The target is a PE-PGRS family protein from Sphingomonadaceae.

Target sequence: MATVRFQLRRDTAANWTSVNPVLGPGEPALETDTLLVKYGDGSTGWNDLPYAALNLPSILAAYAAGDVPSDFTLSIVDSPSETQWRNAIGAQEASANLDAISAAVPIADGPHTIGGITITTAGGIITAIS

Starting minibinder sequence: SEYPDGPYYPEFSPDISLAERMLTYHFMLRAMARNGDLGVMTVAQVRELKRRFPGAIIRPRRR

All structures and binding effects here are model predictions, and experiments might show something different.

Applied to the starting design, Y9E is predicted to favor binding strongly. Y9 sits on the binder's first strand, where its ring rests against target Q7. The glutamate gives up that contact and only grazes target F6, so the direct contacts do not explain the gain. One possibility is that this spot at the edge of the interface suits a flexible, well-solvated side chain better than a bulky ring. Y9E is carried forward, and this mutant becomes the parent, the best design so far, on which further substitutions are made.

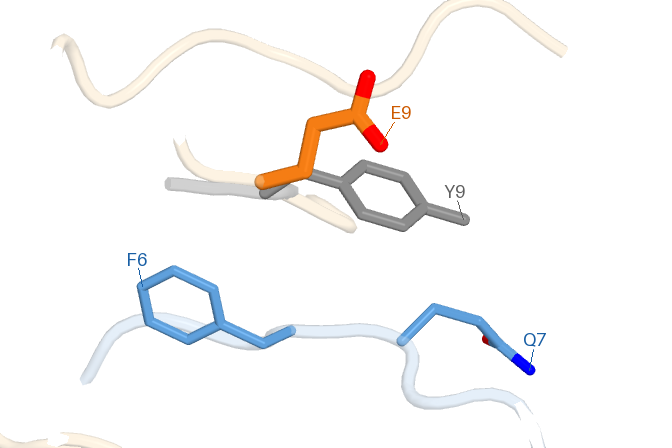
Y9E beside target F6 and Q7, with the old side chain in gray, the new one in orange and the target's residues in blue. Throughout, dashed lines are the polar contacts of just the one model drawn; the text goes by what most predictions agree on, which may be fewer bonds.

Mutant M22E shows enhanced target binding in the prediction. Position 22 lies on the binder's first helix, and methionine and glutamate both lean on target Y39. The methylene groups of glutamate can plausibly cover part of the ring while its carboxylate stays in water. Elsewhere, binder R51 gains a salt bridge with target D78, which may contribute, although the contacts do not show how the substitution brings it about. The parent now carries Y9E+M22E.

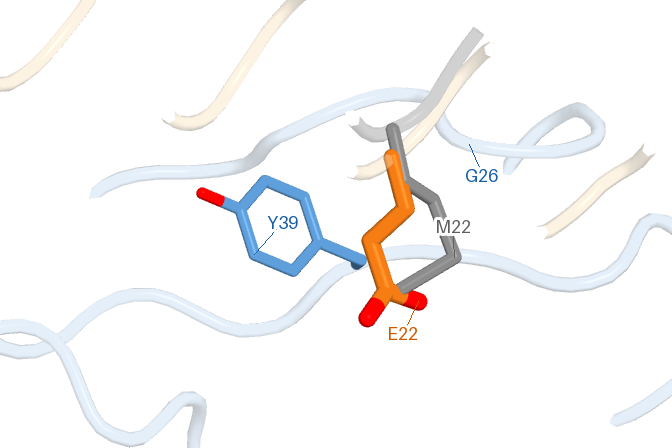
M22E with target G26 and Y39.

Against the parent, L18I+R34E likely loses on predicted binding, and by a wide margin. Both positions are on the first helix. I18 keeps the leucine's contacts with target P25 and D41. R34 only brushes target I59 and Y63, whereas E34 lies against Y63 and hydrogen bonds to it. That local gain comes with losses along the helix: binder H26 no longer hydrogen bonds to target Y39, and binder R30 leaves target L54. A close approach of like charges, binder E48 and target D78, also disappears. The helix may be seated less well overall, but the cost cannot be assigned to either substitution from this pair. Neither is kept.

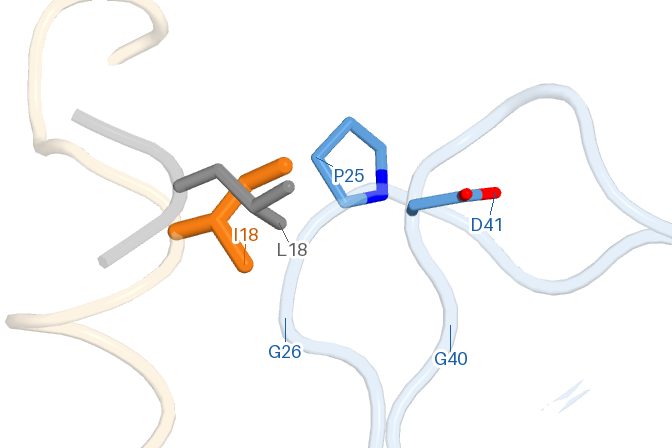
L18I with target P25, G26, G40 and D41.

When A33E is applied, modelled binding to the target weakens sharply. In the parent, A33 on the first helix fits against target I59 and L60, both aliphatic residues on a helix. The mutant cannot be placed reliably on the target, so the explanation has to be inferred from the parent. Glutamate would probably crowd a space suited to a methyl group and bury a charge among side chains that cannot compensate for it. A33 stays.

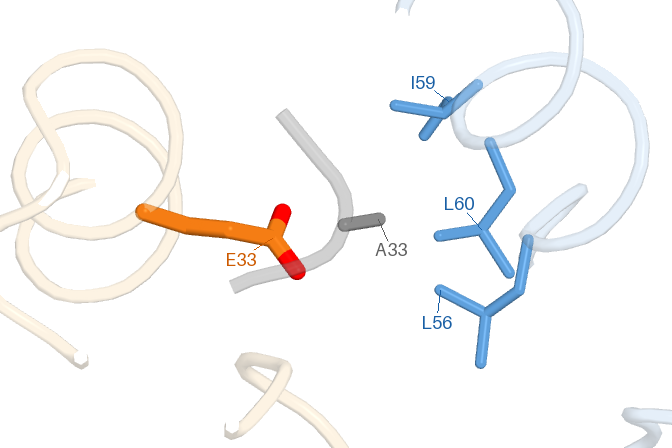
A33E laid onto the parent's pose, with target L56, I59 and L60.

For Y3I, predicted binding to the target is much lower. Y3 lies in the binder's N-terminal loop and covers target V4. With isoleucine there, the complex has no dependable arrangement. Hydrophobic character alone seems insufficient, and the shorter, beta-branched side chain may lack the reach or the flat face of the ring. The parent keeps Y3.

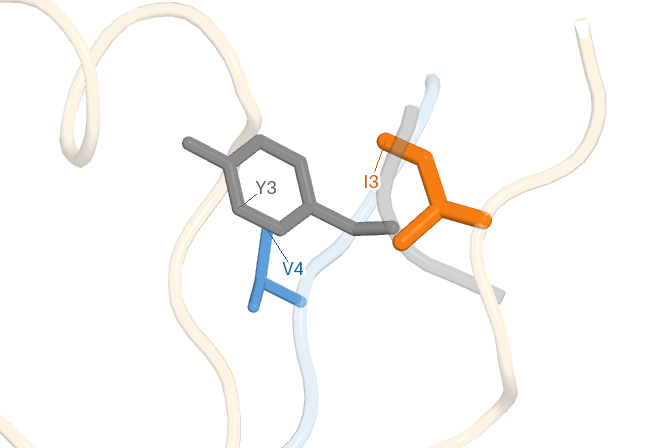
Y3I superimposed on the parent's pose, beside target V4.

Applied to the parent, E22M+M41Y is predicted to disfavor binding heavily. E22M restores the methionine next to target Y39. M41, on the binder's second strand, makes a backbone hydrogen bond with target V4 and sets its side chain against target F6. The mutant's placement is too uncertain to give new contacts. Methionine at 22 has already fared worse than glutamate, so the reversal may account for some of the loss, and a rigid tyrosine at 41 might crowd F6 or disturb the strand pairing. Their shares cannot be separated, and both are dropped.

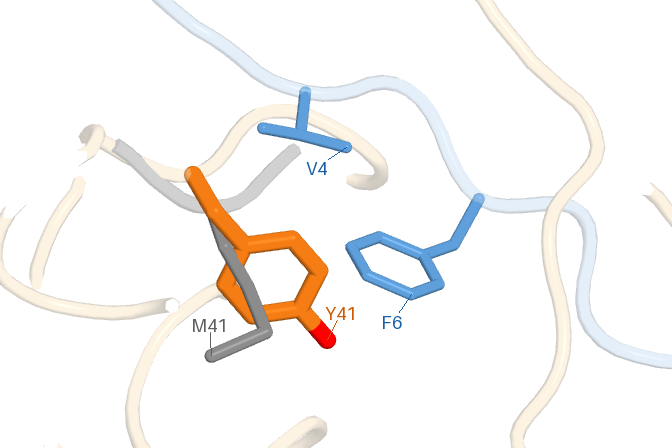
M41Y laid onto the parent's pose, with target V4 and F6.

Mutant E48Q leaves computed target binding about the same. E48, on the binder's second helix, sits near the like charge of target D78, and the neutral glutamine makes no lasting contact with the target. The salt bridge between binder R51 and target D78 is lost as well, while binder P7 picks up target R5. These changes may offset one another, or charges at this edge may simply matter little. The parent retains E48.

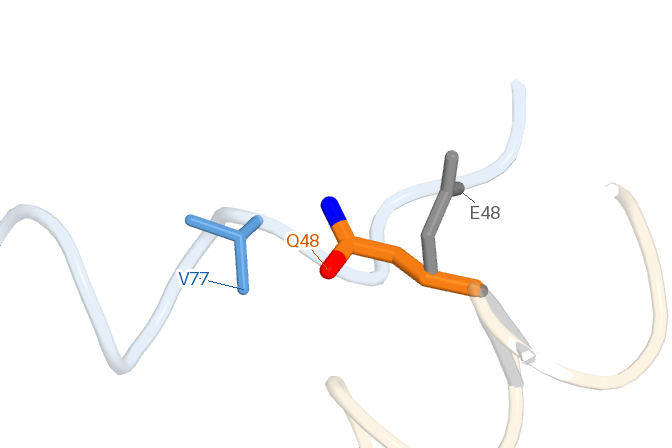
E48Q near target V77, with the parent binder laid onto the mutant's pose.

Against the parent, G39V is expected to lose badly on binding. G39 is in the loop leading into the second strand, and its backbone hydrogen bonds to the backbone of target F6. No trustworthy bound structure emerges with valine. Glycine allows a close approach and backbone angles that a beta-branched residue resists, and either property could be what this pairing needs. G39 is kept.

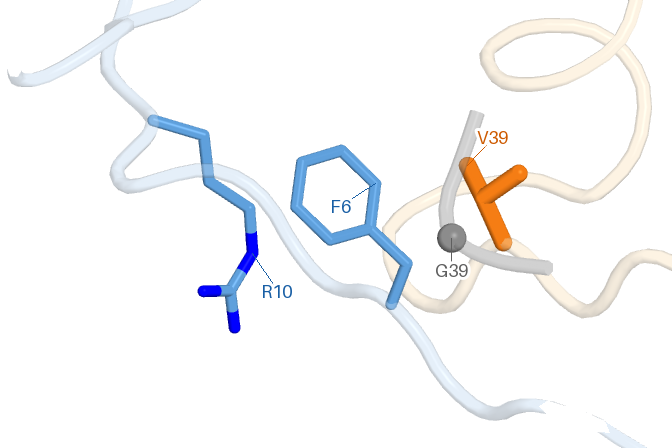
G39V with target F6 and R10.

When N35R is applied, binding is predicted to weaken greatly. N35, at the end of the first helix, makes only glancing contact with target Y63, and the arginine mutant has no well-defined position on the target. So light a contact does not explain so large a loss. Asparagine often helps to terminate a helix, and it may shape the turn into the binder loop that holds L38 and G39. The substitution is not carried forward.

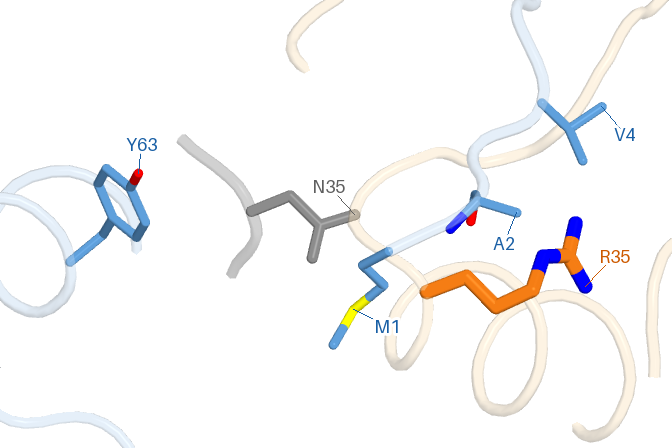
N35R placed on the parent's pose, with target M1, A2, V4 and Y63.

For R34D, computed binding to the target is far lower. The parent's arginine just reaches target I59 and Y63 from the first helix, and the aspartate mutant gives no reliable complex to inspect. Aspartate is short and a poor helix former. Taken with L18I+R34E, the result also suggests that an acid is unwelcome at position 34, though only this mutant tests the position alone. R34 remains.

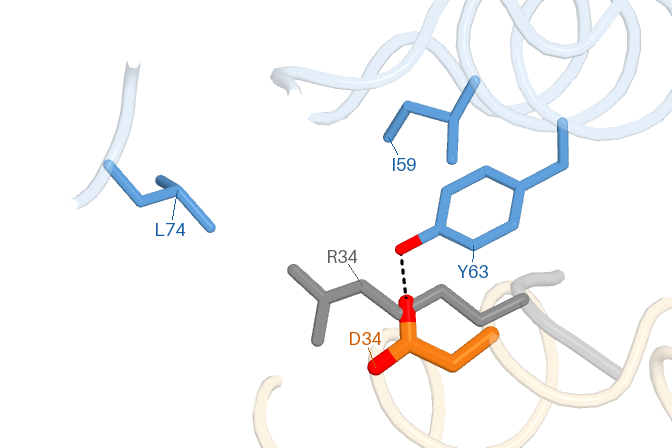
R34D with target I59, Y63 and L74.

Applied to the parent, L29K strongly disfavors binding in the prediction. L29 projects from the first helix into a hydrophobic patch made of target L8, V37, Y39 and L54. With lysine, the way the binder sits becomes uncertain. The likely cost is that of stripping water from a charged amine in a pocket with no acidic partner. The parent keeps its leucine.

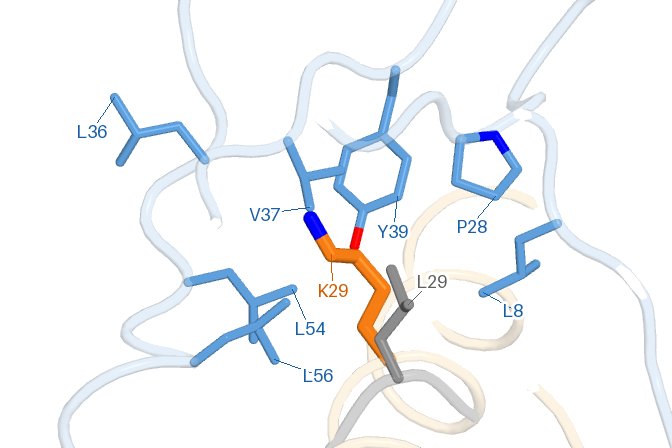
L29K laid onto the parent's pose, among target residues including L8, P28, V37, Y39 and L54.

Mutant E9F+H26M has greatly diminished predicted binding. In the parent, E9 on the first strand scarcely meets target F6, while H26 on the first helix hydrogen bonds to target Y39 and rests on target L54. The mutant's own contacts cannot be established. Methionine cannot reproduce the hydrogen bonding of the histidine side chain, and phenylalanine returns a ring to the position where tyrosine fares much worse than glutamate. Either substitution or both could be responsible, and neither is retained.

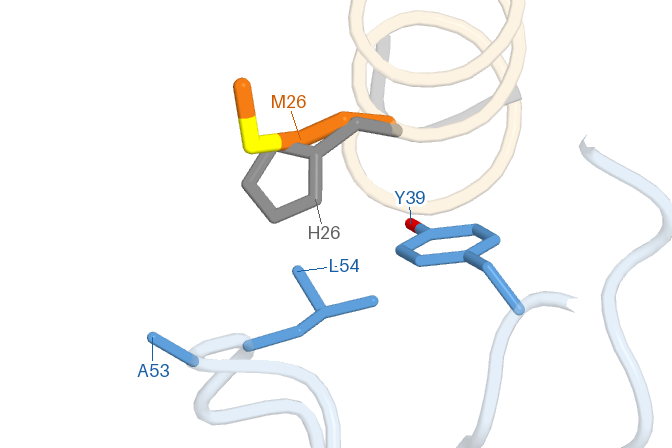
H26M superimposed on the parent's pose, with target Y39, A53 and L54.

Against the parent, Y3G likely suffers a large loss in modelled binding. Removing the side chain from this loop position ends its contact with target V4. Farther away, binder E48 and R51 both lose their interactions with target D78, one repulsive and the other attractive. Glycine may also loosen the N-terminal loop. Since isoleucine does poorly here too, the simplest inference is that the position benefits from the size and shape of tyrosine, which stays.

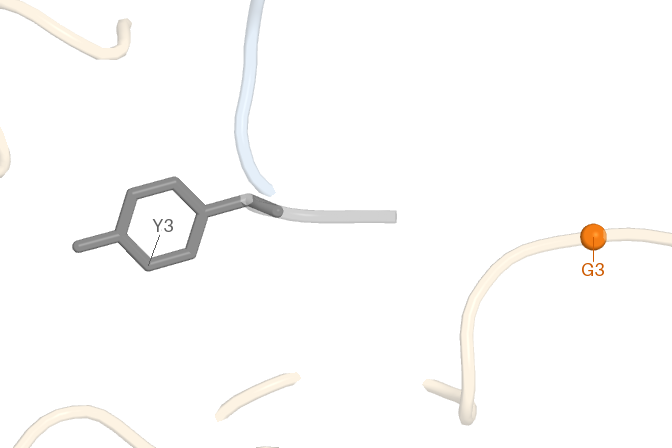
Y3G with the parent binder laid onto the mutant's pose and no target residue near enough to draw.

When L29F is applied, binding should weaken, according to the prediction. The ring stays in the leucine's patch, keeping target L8, V37 and L54 and adding P28 and L56, but it loses Y39. Along the same helix, binder Y25 comes away from target G26 and binder R30 from target L54. New contacts from binder P7, P10 and R21, to target R5, F6 and G26 respectively, do not make up the difference. The larger side chain appears to shift the binder's seating. The loss is milder than with lysine, which suggests that the pocket needs a nonpolar residue above all and prefers one of leucine's size. L29 is retained.

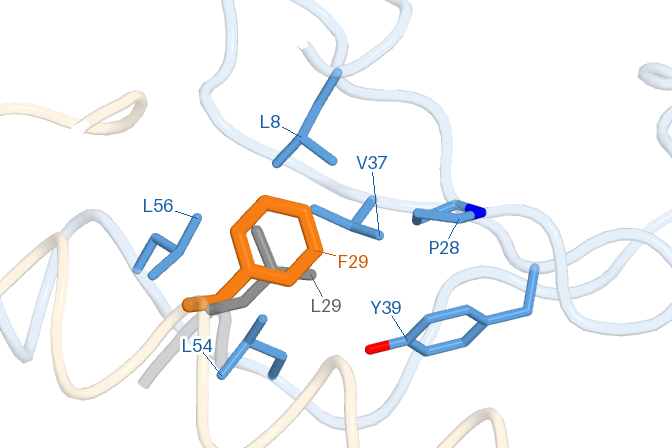
L29F among target L8, P28, V37, Y39, L54 and L56.

For N35M, binding to the target is predicted to be much lower. The parent's asparagine only skims target Y63, and the methionine mutant cannot be positioned with confidence. A long neutral side chain thus does poorly at this helix end, as the long charged one does, so charge alone is an unlikely cause. A role for asparagine in the binder's local shape would fit both results, though the contacts do not establish it. N35 stays.

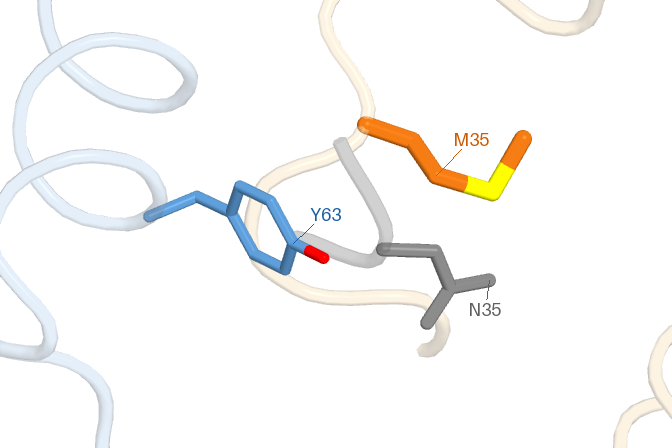
N35M laid onto the parent's pose, beside target Y63.

Applied to the parent, P7I+E22I favors binding in the prediction. I7, in the loop before the first strand, touches target F6 and Q7 as the proline does, and I22 takes over the glutamate's contact with target Y39. Elsewhere, the backbone of binder N35 gains a hydrogen bond to target Y63, and binder M32 loses target L8. Target D78 loses both its repulsion with binder E48 and its salt bridge with binder R51, so that bridge appears dispensable. Isoleucine may offer a better nonpolar surface to either aromatic ring, but neither substitution is tested alone. Both are carried forward into the new parent.

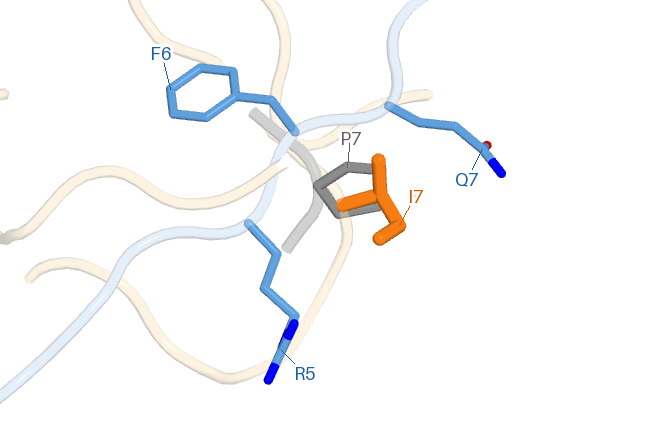
P7I with target R5, F6 and Q7.

Mutant R21V shows diminished computed binding relative to this parent. R21, on the first helix, lies against target P25, whereas valine meets the neighboring G26. Binder H26 gains a backbone hydrogen bond to target Y39, without rescuing the result. The long aliphatic stem of arginine probably covers the proline ring better, and valine is also less favorable in a helix. R21 is kept.

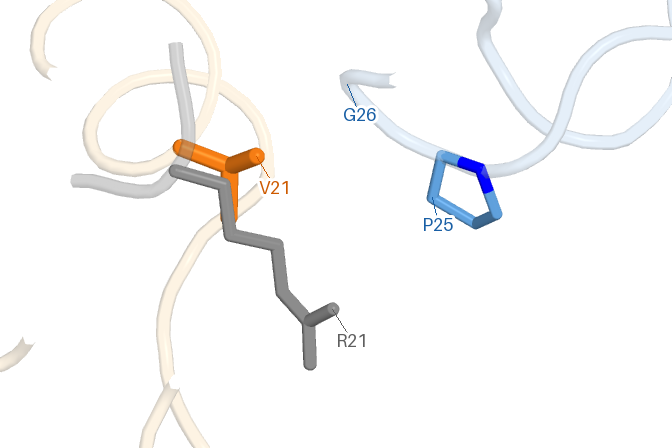
R21V with target P25 and G26.

The best design overall is the starting sequence with P7I+Y9E+M22I. It is predicted to bind far better than the start, and its interface is modelled with confidence.

Final sequence: SEYPDGIYEPEFSPDISLAERILTYHFMLRAMARNGDLGVMTVAQVRELKRRFPGAIIRPRRR

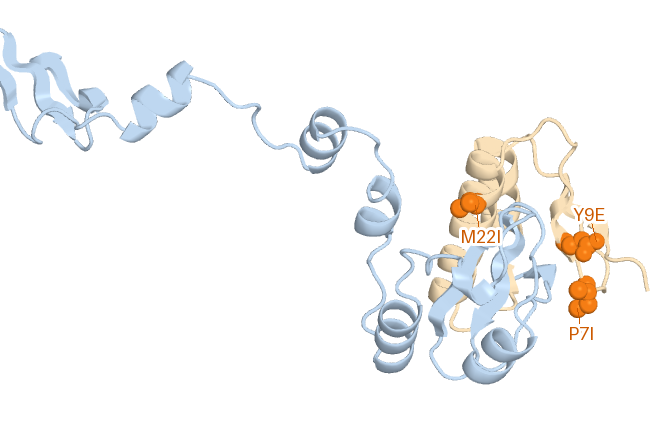
The whole final complex, with the target in pale blue, the binder in pale orange and the side chains of P7I+Y9E+M22I as orange spheres.

The predictions favor a binder that pairs its backbone with the target's N-terminal segment and surrounds target V4 and F6 with nonpolar side chains. Binder Y8, G39, M41 and V43 make backbone hydrogen bonds with target R5, F6, V4 and A2 respectively, and binder I7, M28, M32, V46 and I58 help to enclose F6. In this part of the binder, glycine is preferred to valine at 39, and tyrosine to isoleucine or glycine at 3. Position 9 does much better with glutamate than with tyrosine, despite making little contact. Methionine is the safer choice at 41, although tyrosine is tested there only in a pair.

The binder's first helix carries most of the remaining interface, and there the predictions favor close-fitting side chains: leucine at 29 for the pocket of target L8, V37, Y39 and L54, and alanine at 33 against target I59 and L60. They also favor arginine at 21 over target P25 and, on evidence from paired substitutions, isoleucine at 22 and a hydrogen-bonding histidine at 26 beside target Y39. Glutamate also serves at 22. Binder R34 and N35 are worth preserving even though their contacts look modest, while charge pairing with target D78 appears optional. The changes to avoid on this helix, as modelled, are a charge at 29 or 33, an aromatic ring at 29, valine at 21, an acid at 34 and a long side chain at 35.